# Fitting a helical minibinder to a Shewanella DUF1318 protein

How does a binder grip a nonpolar surface that is interrupted and bordered by charges? This site on the DUF1318 domain-containing protein from Shewanella sets tyrosines, isoleucines and alanines among lysines, glutamates and amides, so a partner must cover the oily parts without stranding the polar ones. All structures and binding effects here are model predictions, and experiments might show otherwise.

Target sequence: MKSRFALATAVCLTSLLWCATAWAMTLQQAKTARLVGEQANGYLGVVIPSPETQQLVLTVNAERKHYYQIIAERNKISLDKIATLAAQKAIEAAEPGHMIQTPQGKWLKK

Starting minibinder, 68 residues: PSPSKIRKIIILFLFIIEIIILYKKLEEIRRRRKNGGGSEEEEEEEKILSVQLQLNIYQVIIFIQELQ

Folding the sequences together gives this model.
Amino acid sequence: MKSRFALATAVCLTSLLWCATAWAMTLQQAKTARLVGEQANGYLGVVIPSPETQQLVLTVNAERKHYYQIIAERNKISLDKIATLAAQKAIEAAEPGHMIQTPQGKWLKK
Amino acid sequence: PSPSKIRKIIILFLFIIEIIILYKKLEEIRRRRKNGGGSEEEEEEEKILSVQLQLNIYQVIIFIQELQ
């Protein structure tokens, strides 16, 4: 009886988490629709403003900044340098048709 | 598989290859530094390579999450 309740609880919690993510715009969807793009500074940028794109960008950039801070502290290198190095990799990884930003700040379709 | 997924797999593979190359370079530099042969230029190179390794690992994690 106790193991059935634990399993049912885990399935319910997993299902609720899955449903919540299904209602949010994914990063892949936003990139494919050209609503967001990779900036030259290492952070995601809003190409077409909306409540969904602005929230997505804030969430993704908060995670990126946290990771960049860990790398910067570990290696004693500035946060901005880490972000710039990461930009090169993110733009390199961008799929054809996704938006990328030039060093001059212009949006291009890759 | 779609052309988009094939491209992601190729890029993922390229990042993994770069991780292996960077790891070997770092191991060699760290071996030299342990033997007392470190210079300030080698210390700076180690930092840059370590950062590039960590960023490549981060990119691989992102690609795996996007393949879901």

Binder helix 1 lies mainly along the target's stretch from K89 to P96, while helix 2 covers a patch around the target's Y68, I71 and L85. Each step edits the running best and is judged against it.

## The middle of helix 2

Step 1. What happens with F15M+Q54Y+N56Q, which alters both helices?

Result: The calculation disfavors it. In the starting design, binder F15 rests against the target's K89 and A93, while binder Q54 and N56 hydrogen-bond to the target's R74 and K89, respectively. The variant cannot be placed reliably, so its contacts are unknown and no single edit can be blamed.

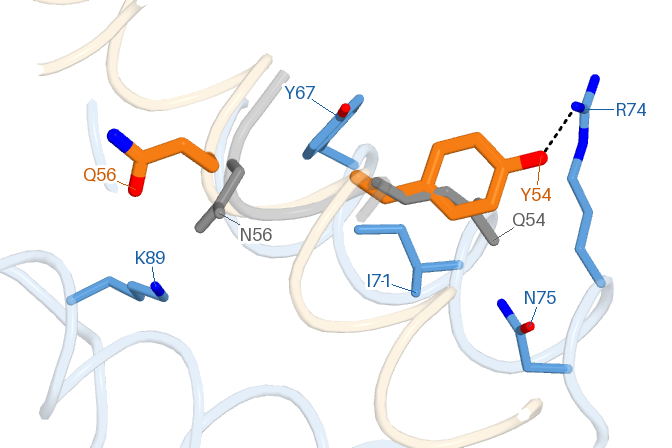
Q54Y+N56Q near target Y67, I71, R74, N75 and K89, with old side chains gray, new ones orange and target residues blue. Throughout, dashed lines are the polar contacts of just the one model drawn; the text follows the consensus of the predictions, so the two can differ.

Step 2. What does N56D do, putting a negative charge beside the target's K89?

Result: It is predicted to be neutral and is not kept. The hydrogen bond becomes a salt bridge, and binder Q52 also meets that lysine, but binder S4 and S50 lose hydrogen bonds to the target's E95 and N75. The gains and losses may cancel.

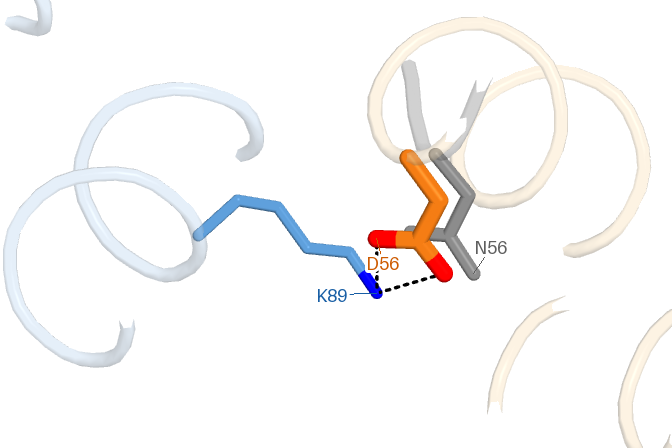
N56D beside target K89.

Step 3. How about S39G+V51I, pairing a loop glycine with a larger side chain on helix 2?

Result: The pair is predicted to be deleterious. Binder S39 has no lasting contact, whereas V51 nestles among the target's I71, N75 and I82. An extra carbon might crowd that spot, or glycine might loosen the binder, but there is no dependable structure to consult.

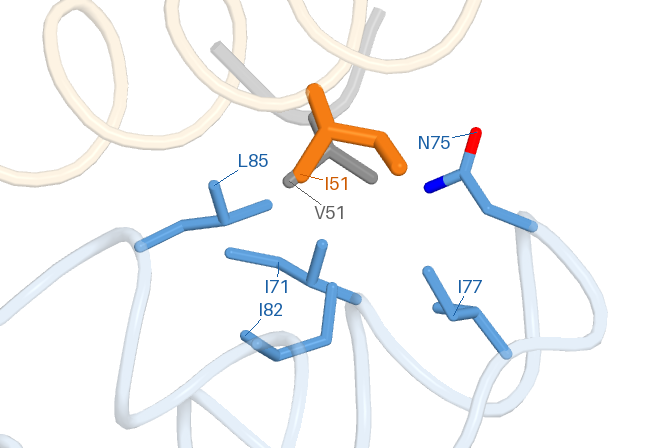
V51I among target I71, N75, I77, I82 and L85.

Step 4. And V51K+E66T, which adds one charge to helix 2 and removes another?

Result: This is strongly disfavored by the calculation, which finds no convincing placement. Lysine would bring a charge between the target's I71 and I82, where shedding water is probably costly. Threonine also cannot keep binder E66's salt bridge to target K31.

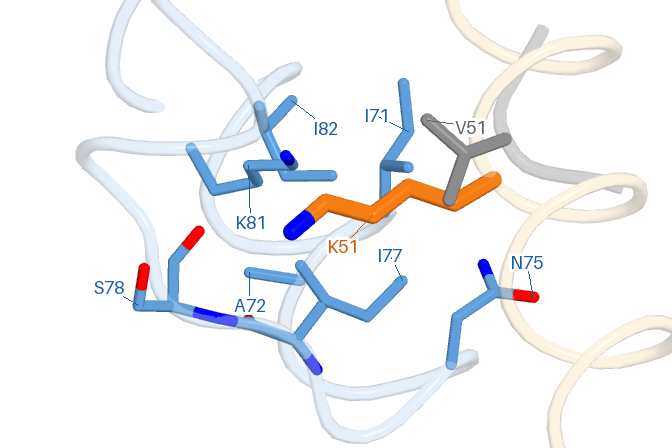
V51K laid onto the earlier design's pose, near target I71, N75, I77 and I82.

## Helix 1 and its partners on helix 2

Step 5. What follows from R7L, exchanging a charged side chain on helix 1 for a nonpolar one?

Result: The edit is predicted to be beneficial, and the variant becomes the running best. Both side chains lie against the target's P96, so the contacts alone do not explain the gain. A reasonable inference is that proline's nonpolar ring prefers a hydrocarbon neighbor.

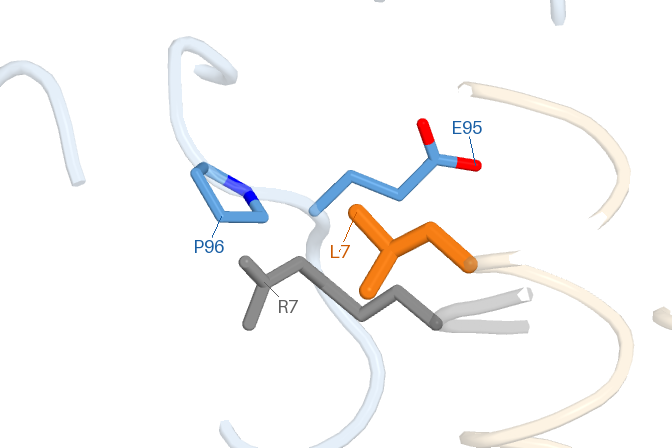
R7L beside target E95 and P96.

Step 6. How do three conservative edits, I11V+E18D+L55I, fare together?

Result: They are predicted to be damaging. Beforehand, binder I11 touches target A93, binder E18 pairs with target K89, and binder L55 sits among the target's Y68, I71, L85 and A86. Shorter or differently branched side chains may fit these partners poorly, though the variant's position is too uncertain to tell.

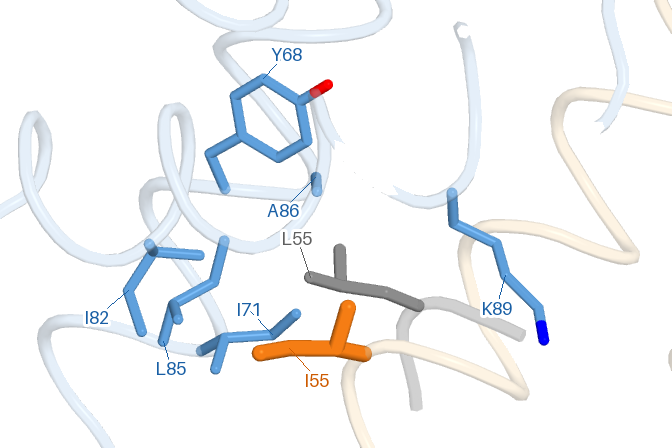
L55I among target Y68, I71, I82, L85, A86 and K89.

Step 7. What should we expect from L7F+K47R+Q52H?

Result: The calculation favors the trio, and it is carried forward. Binder F7 extends beyond the target's P96 to A94 and E95. Binder R47 trades contact with target I77 for a hydrogen bond to the backbone of target N75, and binder H52 hydrogen-bonds to target K89, which loses its salt bridge with binder E18. Any of the three edits could supply the gain.

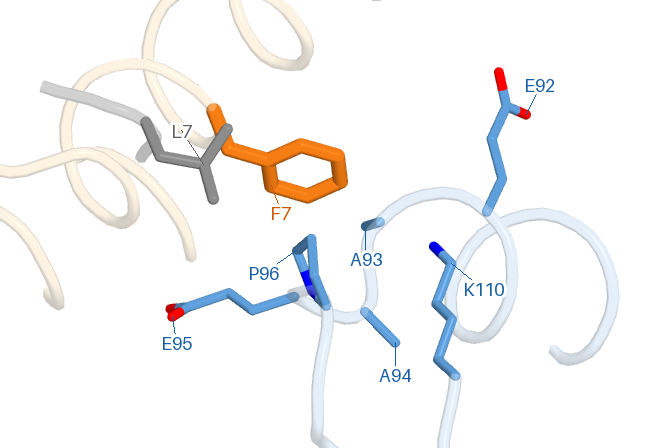
L7F beside target E92, A93, A94, E95 and P96.

Step 8. Where does I11M+S50R lead, with a longer side chain on each helix?

Result: It is predicted to be highly advantageous, and both edits join the running best. Binder M11 leans on the target's E92 in place of A93, while binder R50 keeps serine's hydrogen bond to target N75. Nearby, binder F7 reaches target A93, and binder Q54 bonds to target N75 as binder R47 lets go. The benefit may come from this wider resettling, and cannot be divided between the edits.

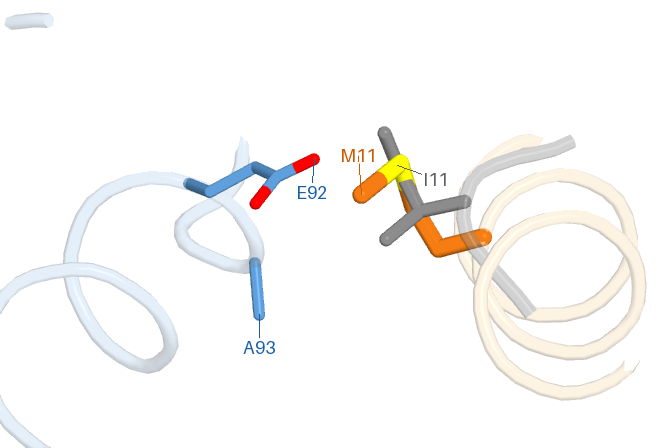
I11M beside target E92 and A93.

## The C-terminal part of helix 2 and its neighbors

Step 9. What comes of L55E+Y58L+E66R?

Result: The combination is predicted to be severely damaging, and no trustworthy complex emerges. Glutamate replaces the binder leucine at the heart of the nonpolar patch, and binder position 58 loses the ring that meets target Y67. Burying a charge is a plausible cost, but so is placing binder R66 near target K31.

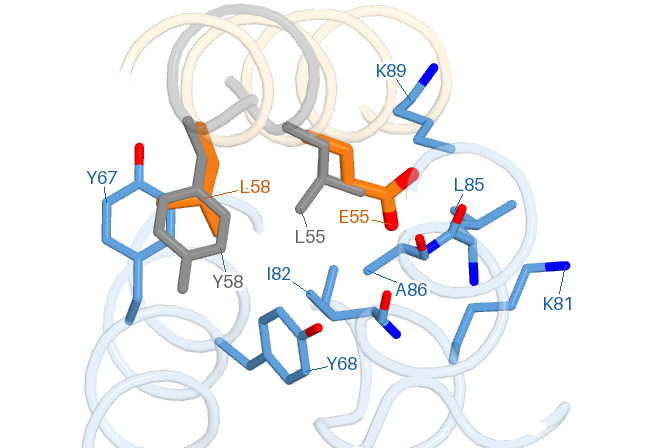
L55E+Y58L laid onto the earlier design's pose, near target Y67, Y68, L85, A86 and K89.

Step 10. What if two side chains shrink, as in F63L+E66A?

Result: The pair is predicted to be tolerated, leaving the running best unchanged. Binder position 63 loses its hold on target A93, while binder Q59 gains contact with target K89. Binder E66 by now only grazes the target's Q28 and K31, so alanine probably gives up little.

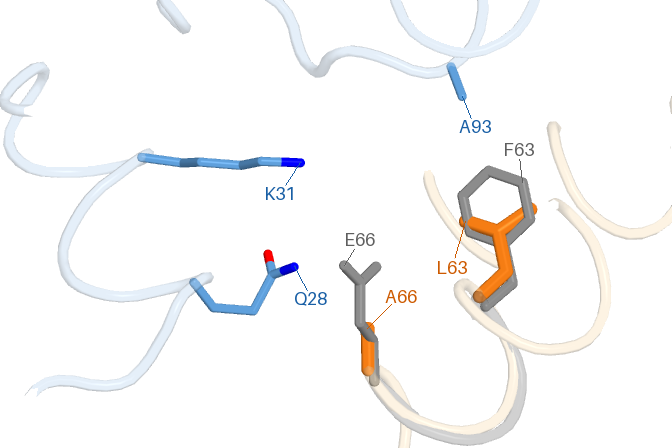
F63L+E66A near target Q28, K31 and A93.

Step 11. How does K8R+E66Q compare?

Result: It is disfavored by the calculation. Binder position 8 exchanges a hydrogen bond to target Q28 for a salt bridge with target E95, and binder Q66 only brushes target Q28. Neither edit is tested alone, but a new salt bridge evidently does not guarantee a better design.

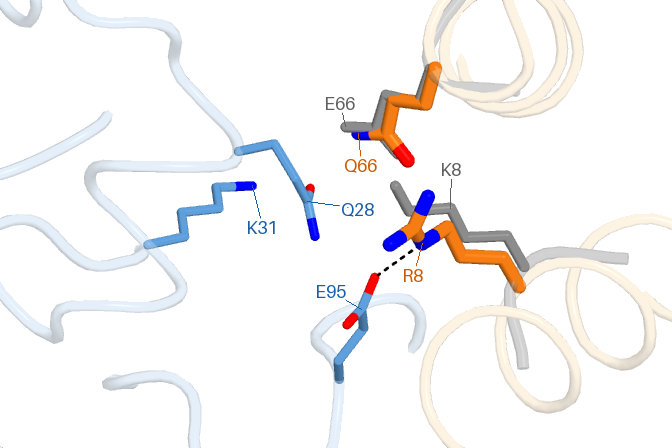
K8R+E66Q near target Q28, K31 and E95.

Step 12. And Q65R+E66A, which makes this end more positive?

Result: The predicted effect is neutral, so neither edit is kept. Binder R65 forms a salt bridge with target E63, and binder Y58 and Q59 reach the target's Y68 and K89, respectively. Water competes well for charges at an interface's rim, which may explain the small return.

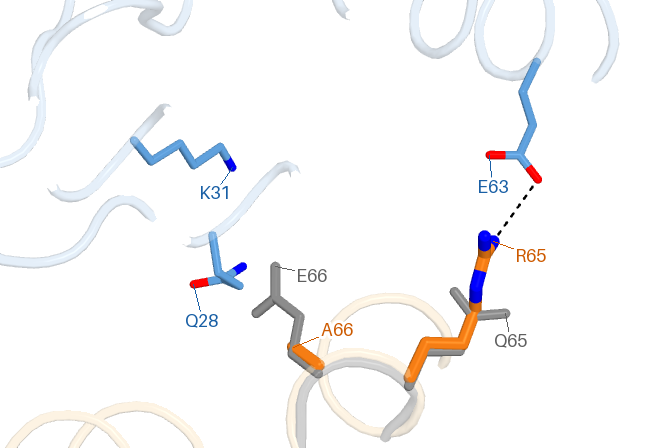
Q65R+E66A near target Q28, K31 and E63.

## The nonpolar center and the aromatic side chains

Step 13. What does R50K+V51I+N56S do to the middle of helix 2?

Result: It is predicted to be deleterious. Binder K50 lacks arginine's hydrogen bond to target N75, and binder I51 leaves the target's I71 while gaining I77 and L85. Binder S56 still hydrogen-bonds to target K89 but no longer lies against it. A restored salt bridge from binder E18 to that lysine apparently does not compensate.

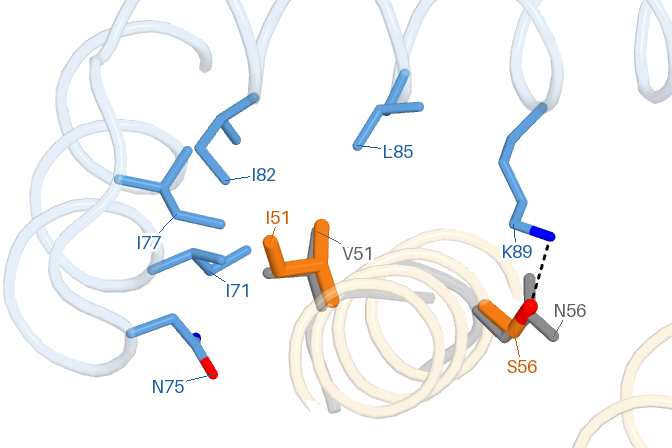
V51I+N56S near target I71, N75, I77, I82, L85 and K89.

Step 14. What is your forecast for F7L+Q54S+F63W?

Result: The calculation strongly disfavors it. Binder L7 retains only P96 from the target's A93 to P96 stretch, and binder S54 lacks glutamine's hydrogen bond to target N75. Binder W63 meets target A93 just as phenylalanine does. Reduced coverage and the missing bond could both contribute.

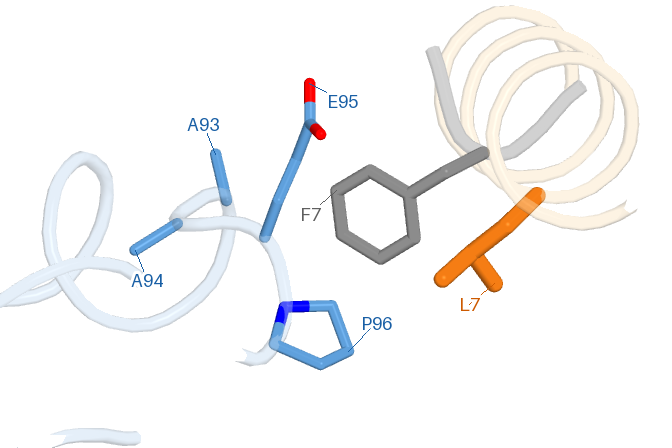
F7L beside target A93, A94, E95 and P96.

Step 15. What about F15Y+E18D+E66D, adding a hydroxyl and shortening two acids?

Result: The set is predicted to be highly deleterious. Binder Y15 hydrogen-bonds to the target's E92 and K89 backbone, replacing phenylalanine's nonpolar contact with target K89 and A93. The shorter acids make little or no contact, and binder L55 parts from target Y68. The new bonds may be poor payment for the lost fit.

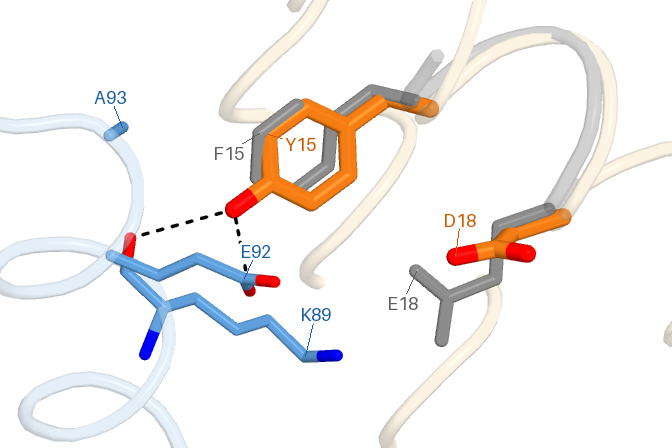
F15Y+E18D near target K89, E92 and A93.

Step 16. How does V51I+Y58L fare, with both new side chains nonpolar?

Result: This pair is predicted to be very damaging. Binder I51 leaves the target's I71 and I82 for I77. Binder L58 adds target Y68, but binder L55 loses it, and binder H52 releases target K89. Together the edits seem to disturb how helix 2 sits.

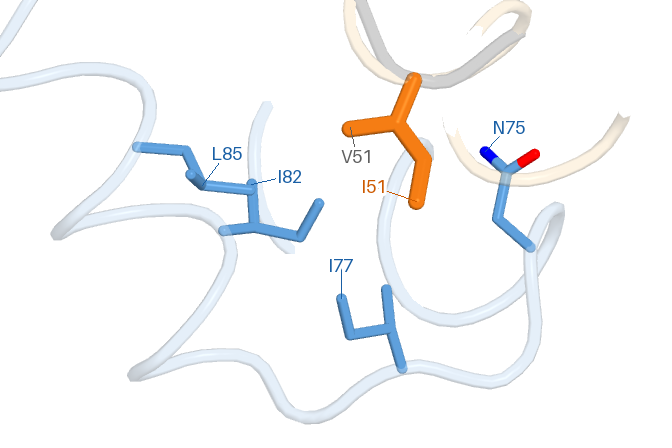
V51I with the old binder laid onto the new pose, near target N75, I77, I82 and L85.

## The whole interface

The overall best is the design from step 8, strongly favored by the calculation over the start. It carries R7F+I11M+K47R+S50R+Q52H.

Final sequence: PSPSKIFKIIMLFLFIIEIIILYKKLEEIRRRRKNGGGSEEEEEEERILRVHLQLNIYQVIIFIQELQ

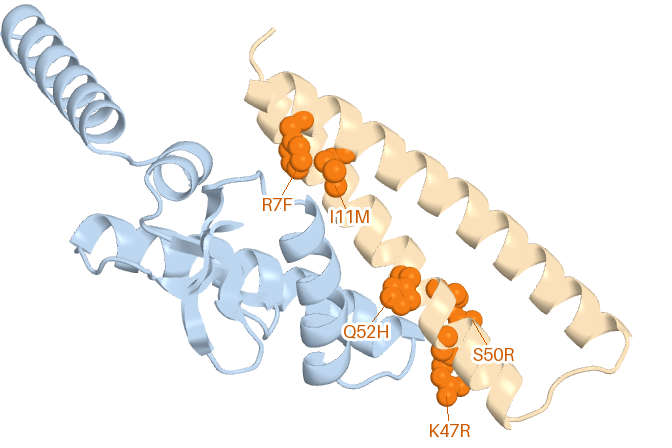
The final complex, with the target pale blue, the binder pale orange and side chains that differ from the start as orange spheres.

What does this target want? On binder helix 1, the predictions favor a nonpolar side chain at position 7 against target P96, the only gain traced to a single edit. Phenylalanine covers the most of that loop, and is accompanied by binder M11 and F15 along the adjoining target helix and binder K8 at target Q28.

On binder helix 2, they favor a closely fitted center of V51, L55 and Y58, flanked by hydrogen-bonding side chains: R50 and Q54 for target N75, and H52 and N56 for target K89. Binder positions 63, 65 and 66 appear more forgiving.

The cautions come from combined edits and so remain inferences. The predictions favor keeping charge and isoleucine out of binder positions 51 and 55, retaining the rings at 7, 15 and 58, and not sacrificing nonpolar fit for an extra hydrogen bond or salt bridge.